# Exploring an antibody interface with a Sporomusa DUF2188 protein

The target is a DUF2188 domain-containing protein from Sporomusa.

Target sequence: MAKIKIYKVCSDSNWCAFKTIDSAVALIAAEIEAEAEDMKIGEETRGYYIAVTEMTEEEYDNLPDFNGF

Starting antibody Fv, with heavy (HC) and light (LC) chains each numbered sequentially: VH: EVQLQESGAELVRPGTSVKMSCKAAGYTFTNFSIGWVKQRPGHGLEWIGDINPGNGKTNYNEKFKGKATLTADTSSSTAYMQLSSLTSEDSALYYCARTRPQFKRTFGYWGQGTLVTVSA VL: DIVMTQSPASLSASVGETVTITCRASENIKYKVTWYQQKQGKSPQLLVYNARIRHEGVPSRFSGSGSGTQFSLKINSLQPEDFGSYYCQHTYSLPWTFGTGTKLEIK

Predicted structure:
């Protein structure tokens, strides 16, 4: 019943959730570094944003598998 | 507190089968997959496979197809691994492990290991 | 299968030192690397996943980095409880293979 603060990392219509901002930023960094390895002049990474929300611990534990953007 | 309690050490003969257990506590058993890992001196760690207790779906390392069979009993919150046609190569320490939320390929919690010794 | 090669195989260091352990993948795995710690006689414990994300409860002196084929785990200011073995594992494609391991010993 008690809700916990959640940091969602979002891009397009996909997202995953973290209990700390540090973890959310770490995922964004990992994604951007992987994208950047093959980028050429004039190209851009995907857009990422963080949405702050809440959910119960049970809802968090039941979130579907996240495998990347 | 998440806990995975594995069954005790096994001393078995070649050509037989052994079934080990991994009893889960401290969380909703059907929410998380259970993976199995083999550890032998000189061979490092090997991922055997995993099972989703919620739907029974399994993934196997090709090396262990036909050797390992993964099952789960939701009524007892227990995952099982059976090893068949045992040889000395199967002597190892076997861990069960539970996934993190959202990241079913990473194992956040581990059992203490079951030692299997295959001896003539 | 994707091969994960760790270096060094073993390392001696003193409490308070900073060490770096590396892991190389035989093909591009993006950020899909996980680091585990295994203390002598104990089961593995999750440290870092997806290259950079610390598992809950892991001290901030552990940090992961890298992308593509080259990955590192850095341990700042070693503590007595940090000695043991360290393994990387990729989670890019089946099977999820482990690295060869690095043993970190007290000097």

All structures and binding effects here are computed predictions, not measurements.

## 1. LC tyrosine 31 to tryptophan

LC Tyr31, in CDR-L1, rests against the target's helical Leu27, Ala30 and Glu31 and hydrogen-bonds to Glu31. What does tryptophan do to binding?

The prediction is a large reduction, so the starting design remains the current lead. Tryptophan finds no lasting contact, and HC contacts rearrange too. Its double ring probably cannot fit where tyrosine supplies both packing and a hydroxyl.

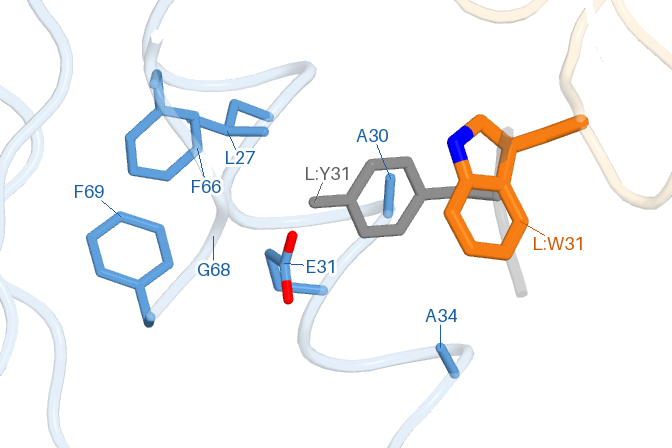
LC tyrosine 31 to tryptophan near target Leu27, Ala30 and Glu31, with the old side chain gray, the new one orange and target residues blue. Here and below, any dashes link polar atoms that lie close in one sampled model; the discussion ignores those that don't recur across predictions.

## 2. LC isoleucine 53 to tyrosine

In CDR-L2, LC Ile53 nestles against target Phe18, Ser23, Ala26 and Leu27. Does tyrosine raise, lower or preserve binding?

It lowers predicted binding. The antibody shifts, and the tyrosine keeps only Leu27 of those partners while reaching target Glu31 with a hydrogen bond. HC Phe103 also loses target Phe18. The ring seems too large for this mostly nonpolar patch.

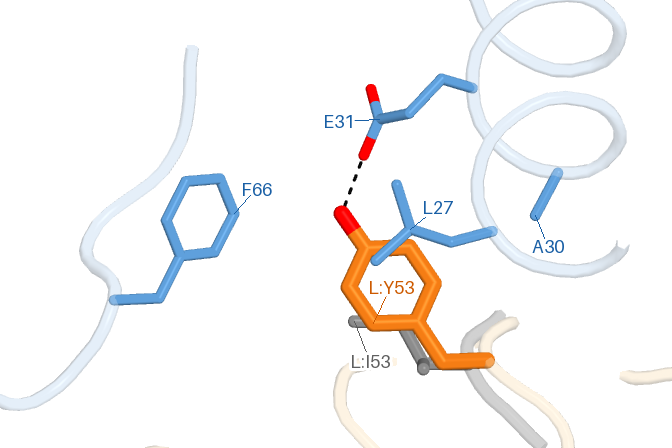
LC isoleucine 53 to tyrosine near target Leu27, Ala30 and Glu31, with the old binder overlaid on the new pose.

## 3. HC phenylalanine 32 to tyrosine

HC Phe32, in CDR-H1, leans on target Asp61. With tyrosine there, does the mutant hold on as well as before?

No, it is expected to hold less well. Tyrosine keeps the packing and hydrogen-bonds to the Asp61 backbone, but HC Arg105 and LC Lys32 lose their bonds to target Asn67. Accommodating the hydroxyl may cost more than its bond returns.

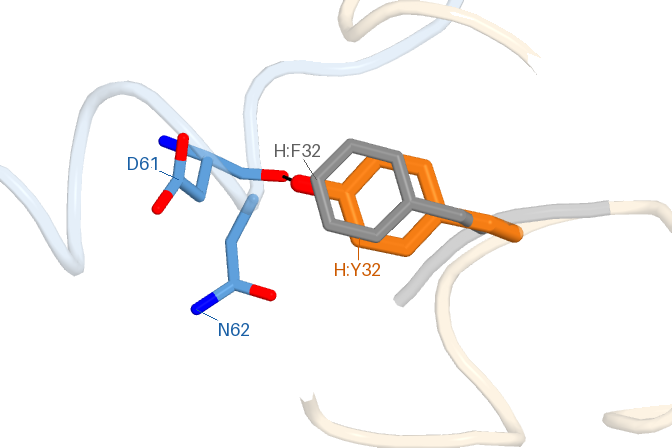
HC phenylalanine 32 to tyrosine beside target Asp61 and Asn62.

## 4. LC arginine 52 to lysine

LC Arg52, in CDR-L2, lies along target Ala26, Ala29 and Ala30 and forms a salt bridge with Glu33. Does lysine help or hurt?

It helps predicted binding, and this mutant becomes the current lead. Lysine keeps the salt bridge and the packing on Ala29 and Ala30, giving up Ala26. Its slimmer tip may suit this alanine-rich helix face while retaining the charge.

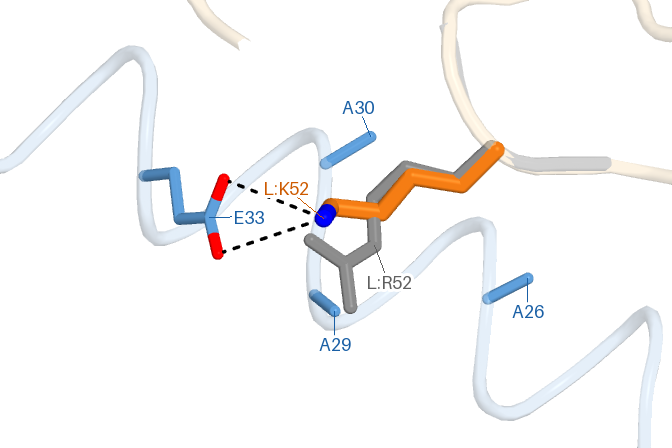
LC arginine 52 to lysine beside target Ala26, Ala29, Ala30 and Glu33.

## 5. LC tyrosine 49 to leucine

The framework residue LC Tyr49 only grazes target Phe18. Does leucine favour binding or disfavour it?

It disfavours binding in the model, and the lead stands. Leucine makes no persistent target contact, and LC Tyr31 loses target Leu27. The ring may matter mainly as a support for nearby binding loops.

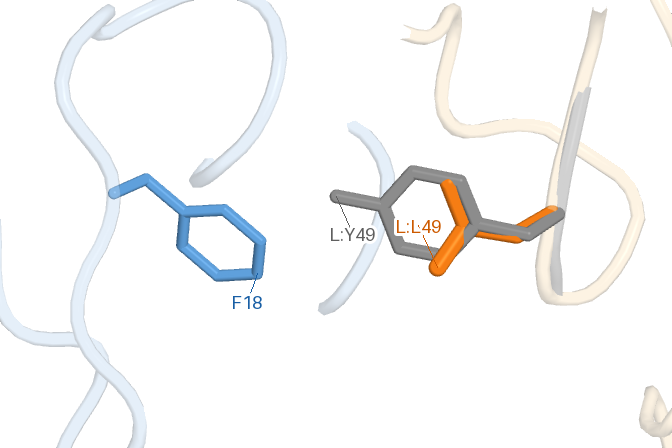
LC tyrosine 49 to leucine near target Phe18.

## 6. LC tyrosine 49 to asparagine

Would replacing the same LC tyrosine, at the edge of target Phe18, with asparagine damage binding?

It would; predicted binding suffers badly. Asparagine has no stable target partner. LC Tyr31 again loses Leu27, and HC bonds to target Tyr60 and Asp65 disappear, despite a new salt bridge from LC Arg54 to target Asp22. A small polar residue presumably provides even less support than leucine.

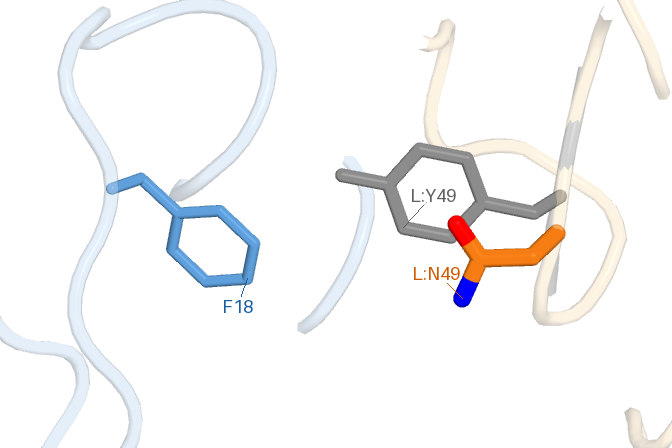
LC tyrosine 49 to asparagine near target Phe18.

## 7. HC phenylalanine 103 to tyrosine

HC Phe103, in CDR-H3, meets two target rings, Phe18 and Phe66. How does binding respond to tyrosine?

A large reduction is predicted. Both ring contacts survive, while HC Arg100 loses its bond to target Tyr60, which hardly explains so large a drop. Plausibly, the hydroxyl sheds water in a greasy site without gaining a partner.

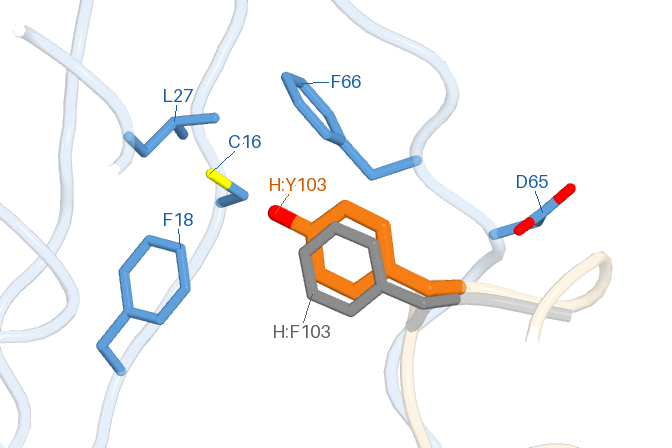
HC phenylalanine 103 to tyrosine among target Cys16, Phe18, Leu27 and Phe66.

## 8. LC histidine 55 to asparagine

LC His55 belongs to CDR-L2 but has no consistent target contact. Will asparagine raise, lower or preserve binding?

It preserves predicted binding and is not carried forward. Asparagine also stays clear of the target, which probably explains why this polar exchange matters little.

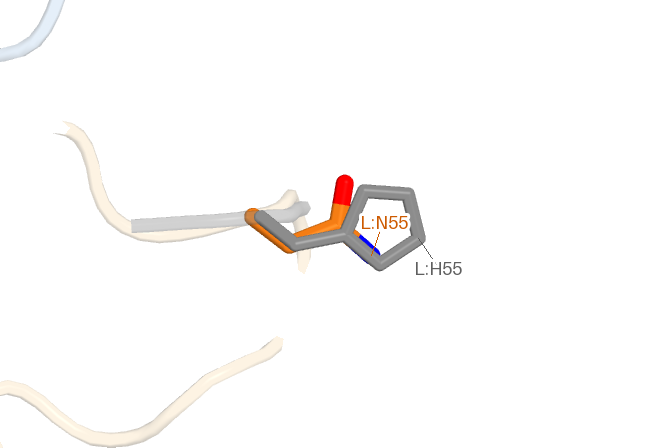
LC histidine 55 to asparagine, with no target residue close enough to draw.

## 9. HC threonine 106 to isoleucine

HC Thr106 sits in CDR-H3 without engaging the target. Does the isoleucine mutant hold on as well as the current lead?

Yes, and even better according to the prediction, so it takes over as the current lead, retaining LC Lys52. Isoleucine does not engage the target either, so contacts cannot explain the gain. A larger nonpolar side chain might steady the loop within the antibody.

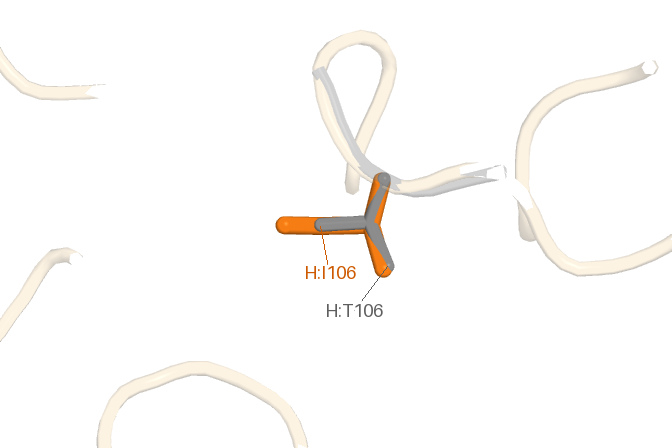
HC threonine 106 to isoleucine, with no target residue close enough to draw.

## 10. HC proline 101 to valine

In the current lead, HC Pro101 of CDR-H3 presses against target Tyr60. Does valine help or hurt?

It hurts modelled binding, although valine touches both target Tyr60 and Asp61, and HC Gln102 gains target Cys16. Proline restricts its backbone, so the likely cost is a loop less well held in its binding shape.

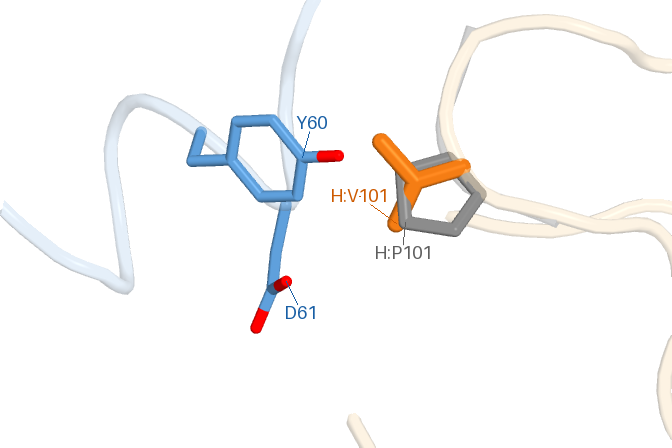
HC proline 101 to valine beside target Tyr60 and Asp61.

## 11. HC lysine 57 to glutamate

HC Lys57, in CDR-H2, has no regular partner on the target. Is reversing its charge with glutamate favourable or unfavourable?

Neither, it seems: predicted binding hardly moves, and the lead stands. Glutamate finds no partner either, though LC Ser67 loses its bond to target Ala34. This position is probably too remote for charge to matter much.

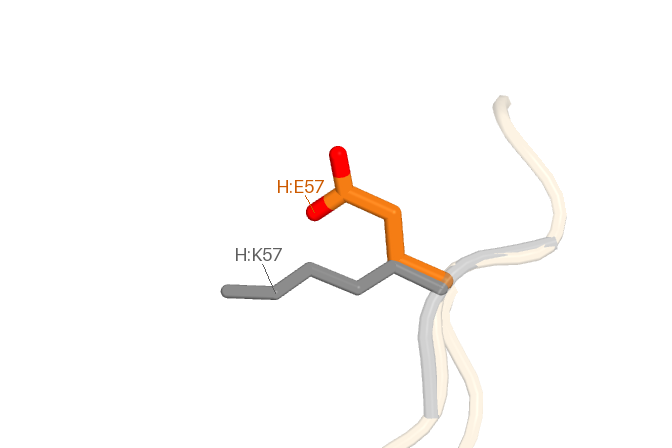
HC lysine 57 to glutamate, with no target residue close enough to draw.

## 12. HC glutamine 102 to arginine

HC Gln102, in CDR-H3, hydrogen-bonds to the backbone of target Ala17, packs against Ala17 and Leu63, and pairs backbone to backbone with Phe66. Does arginine damage binding?

It does; computed binding falls steeply. Arginine keeps the Ala17 and Phe66 bonds, adds bonds to target Tyr60 and touches Cys16. However, HC Lys104 and HC Arg105 lose their bonds to target Asp65 and Asn67. The long, charged side chain may crowd a site that suits neutral glutamine.

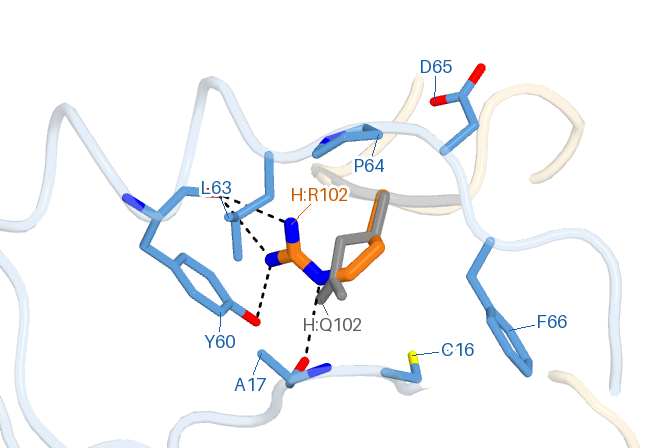
HC glutamine 102 to arginine among target Cys16, Ala17, Tyr60, Leu63 and Phe66.

## 13. HC phenylalanine 32 to asparagine

HC Phe32 still lies against target Asp61. What is the outcome of putting asparagine there?

Predicted binding drops sharply. Asparagine only brushes Asp61, CDR-H3 bonds to target Asp65 and Asn67 are lost or rearranged, and LC Tyr31 loses target Leu27. Together with the tyrosine mutant, this suggests a preference for a plain nonpolar ring.

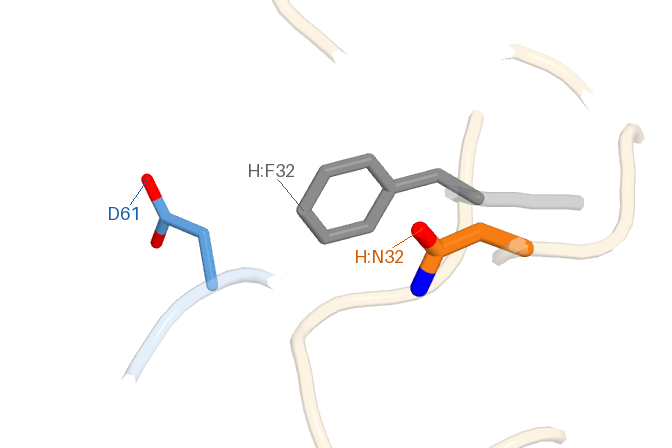
HC phenylalanine 32 to asparagine beside target Asp61.

## 14. HC arginine 100 to isoleucine

HC Arg100, in CDR-H3, hydrogen-bonds to target Tyr60. Should isoleucine raise, lower or preserve binding?

It is expected to preserve it, and the lead is unchanged. Isoleucine makes no lasting target contact, and HC Arg105 loses target Asn67 too. Both bonds therefore look dispensable, so their loss alone is unlikely to explain the earlier drops.

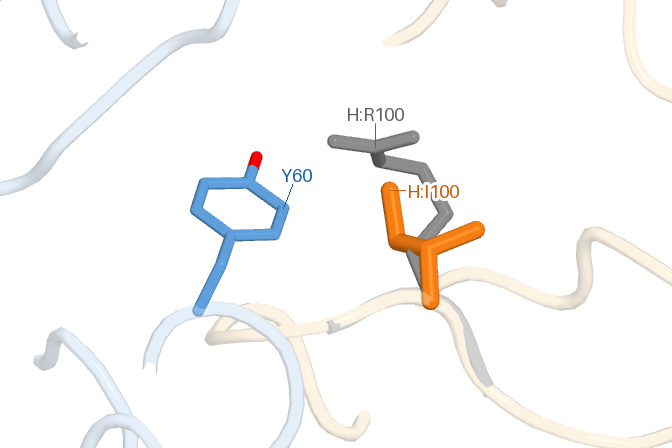
HC arginine 100 to isoleucine near target Tyr60.

## 15. LC isoleucine 53 to valine

LC Ile53 covers target Phe18, Ser23, Ala26 and Leu27. Does the valine mutant hold on as well?

Yes, about as well in the model, so the lead stays. Valine gives up Phe18 but keeps the other three, and LC Asn50 now touches target Leu27. The patch apparently accepts a smaller branched side chain more readily than tyrosine's ring.

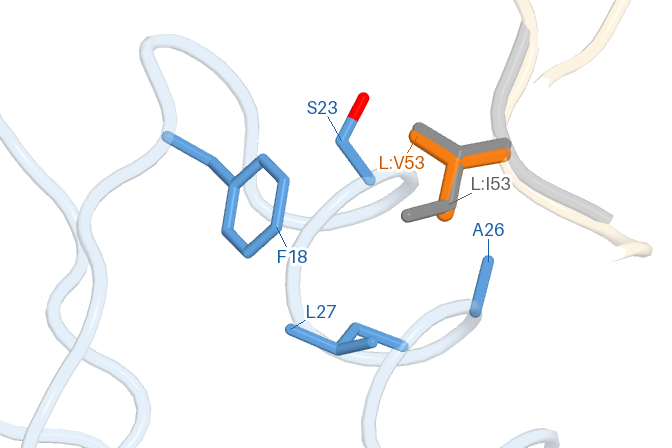
LC isoleucine 53 to valine beside target Phe18, Ser23, Ala26 and Leu27.

## 16. LC tyrosine 31 to leucine

LC Tyr31 spans target Leu27, Ala30 and Glu31, with a hydrogen bond to Glu31. Does leucine help or hurt?

It hurts predicted binding. Leucine still touches Ala30 and Glu31 but loses Leu27 and the hydrogen bond, while LC Lys30 loses target Ala34. As tryptophan also does worse, tyrosine's particular reach and hydroxyl seem to matter.

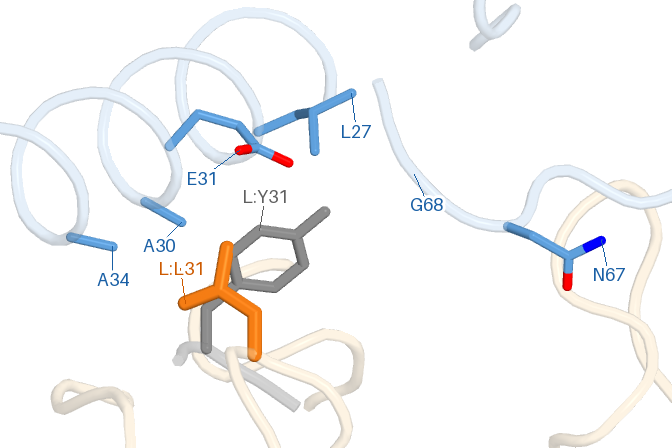
LC tyrosine 31 to leucine near target Leu27, Ala30, Glu31 and Ala34.

## What the predictions favour

The best design carries two mutations, LC arginine 52 to lysine and HC threonine 106 to isoleucine. It is predicted to bind better than the start, with a confidently modelled interface.

Its sequence: VH: EVQLQESGAELVRPGTSVKMSCKAAGYTFTNFSIGWVKQRPGHGLEWIGDINPGNGKTNYNEKFKGKATLTADTSSSTAYMQLSSLTSEDSALYYCARTRPQFKRIFGYWGQGTLVTVSA VL: DIVMTQSPASLSASVGETVTITCRASENIKYKVTWYQQKQGKSPQLLVYNAKIRHEGVPSRFSGSGSGTQFSLKINSLQPEDFGSYYCQHTYSLPWTFGTGTKLEIK

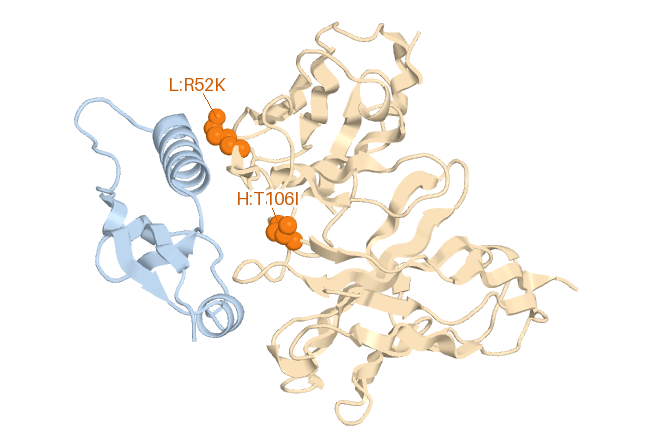
The final complex, with the target pale blue, the binder pale orange and the mutated side chains as orange spheres.

Along the target helix from Ser23 to Ala34, the predictions favour tyrosine at LC 31 for packing and bonding to Glu31, lysine at LC 52 opposite Glu33, and compact isoleucine or valine at LC 53.

In CDR-H3, they favour proline at HC 101 against target Tyr60, neutral glutamine at HC 102 bonding to the Ala17 backbone, and phenylalanine at HC 103 against Phe18 and Phe66. Phenylalanine also suits HC 32, beside target Asp61. Tyrosine at LC 49 and isoleucine at HC 106 seem to contribute indirectly, while HC 57, HC 100 and LC 55 tolerate the substitutions tried.

The predictions argue against adding hydroxyls to the two HC phenylalanines, enlarging LC 31, LC 53 or HC 102, and removing the rings at HC 32, LC 31 or LC 49. Extra contacts alone are a poor guide, since several mutants gain a hydrogen bond yet lose predicted binding.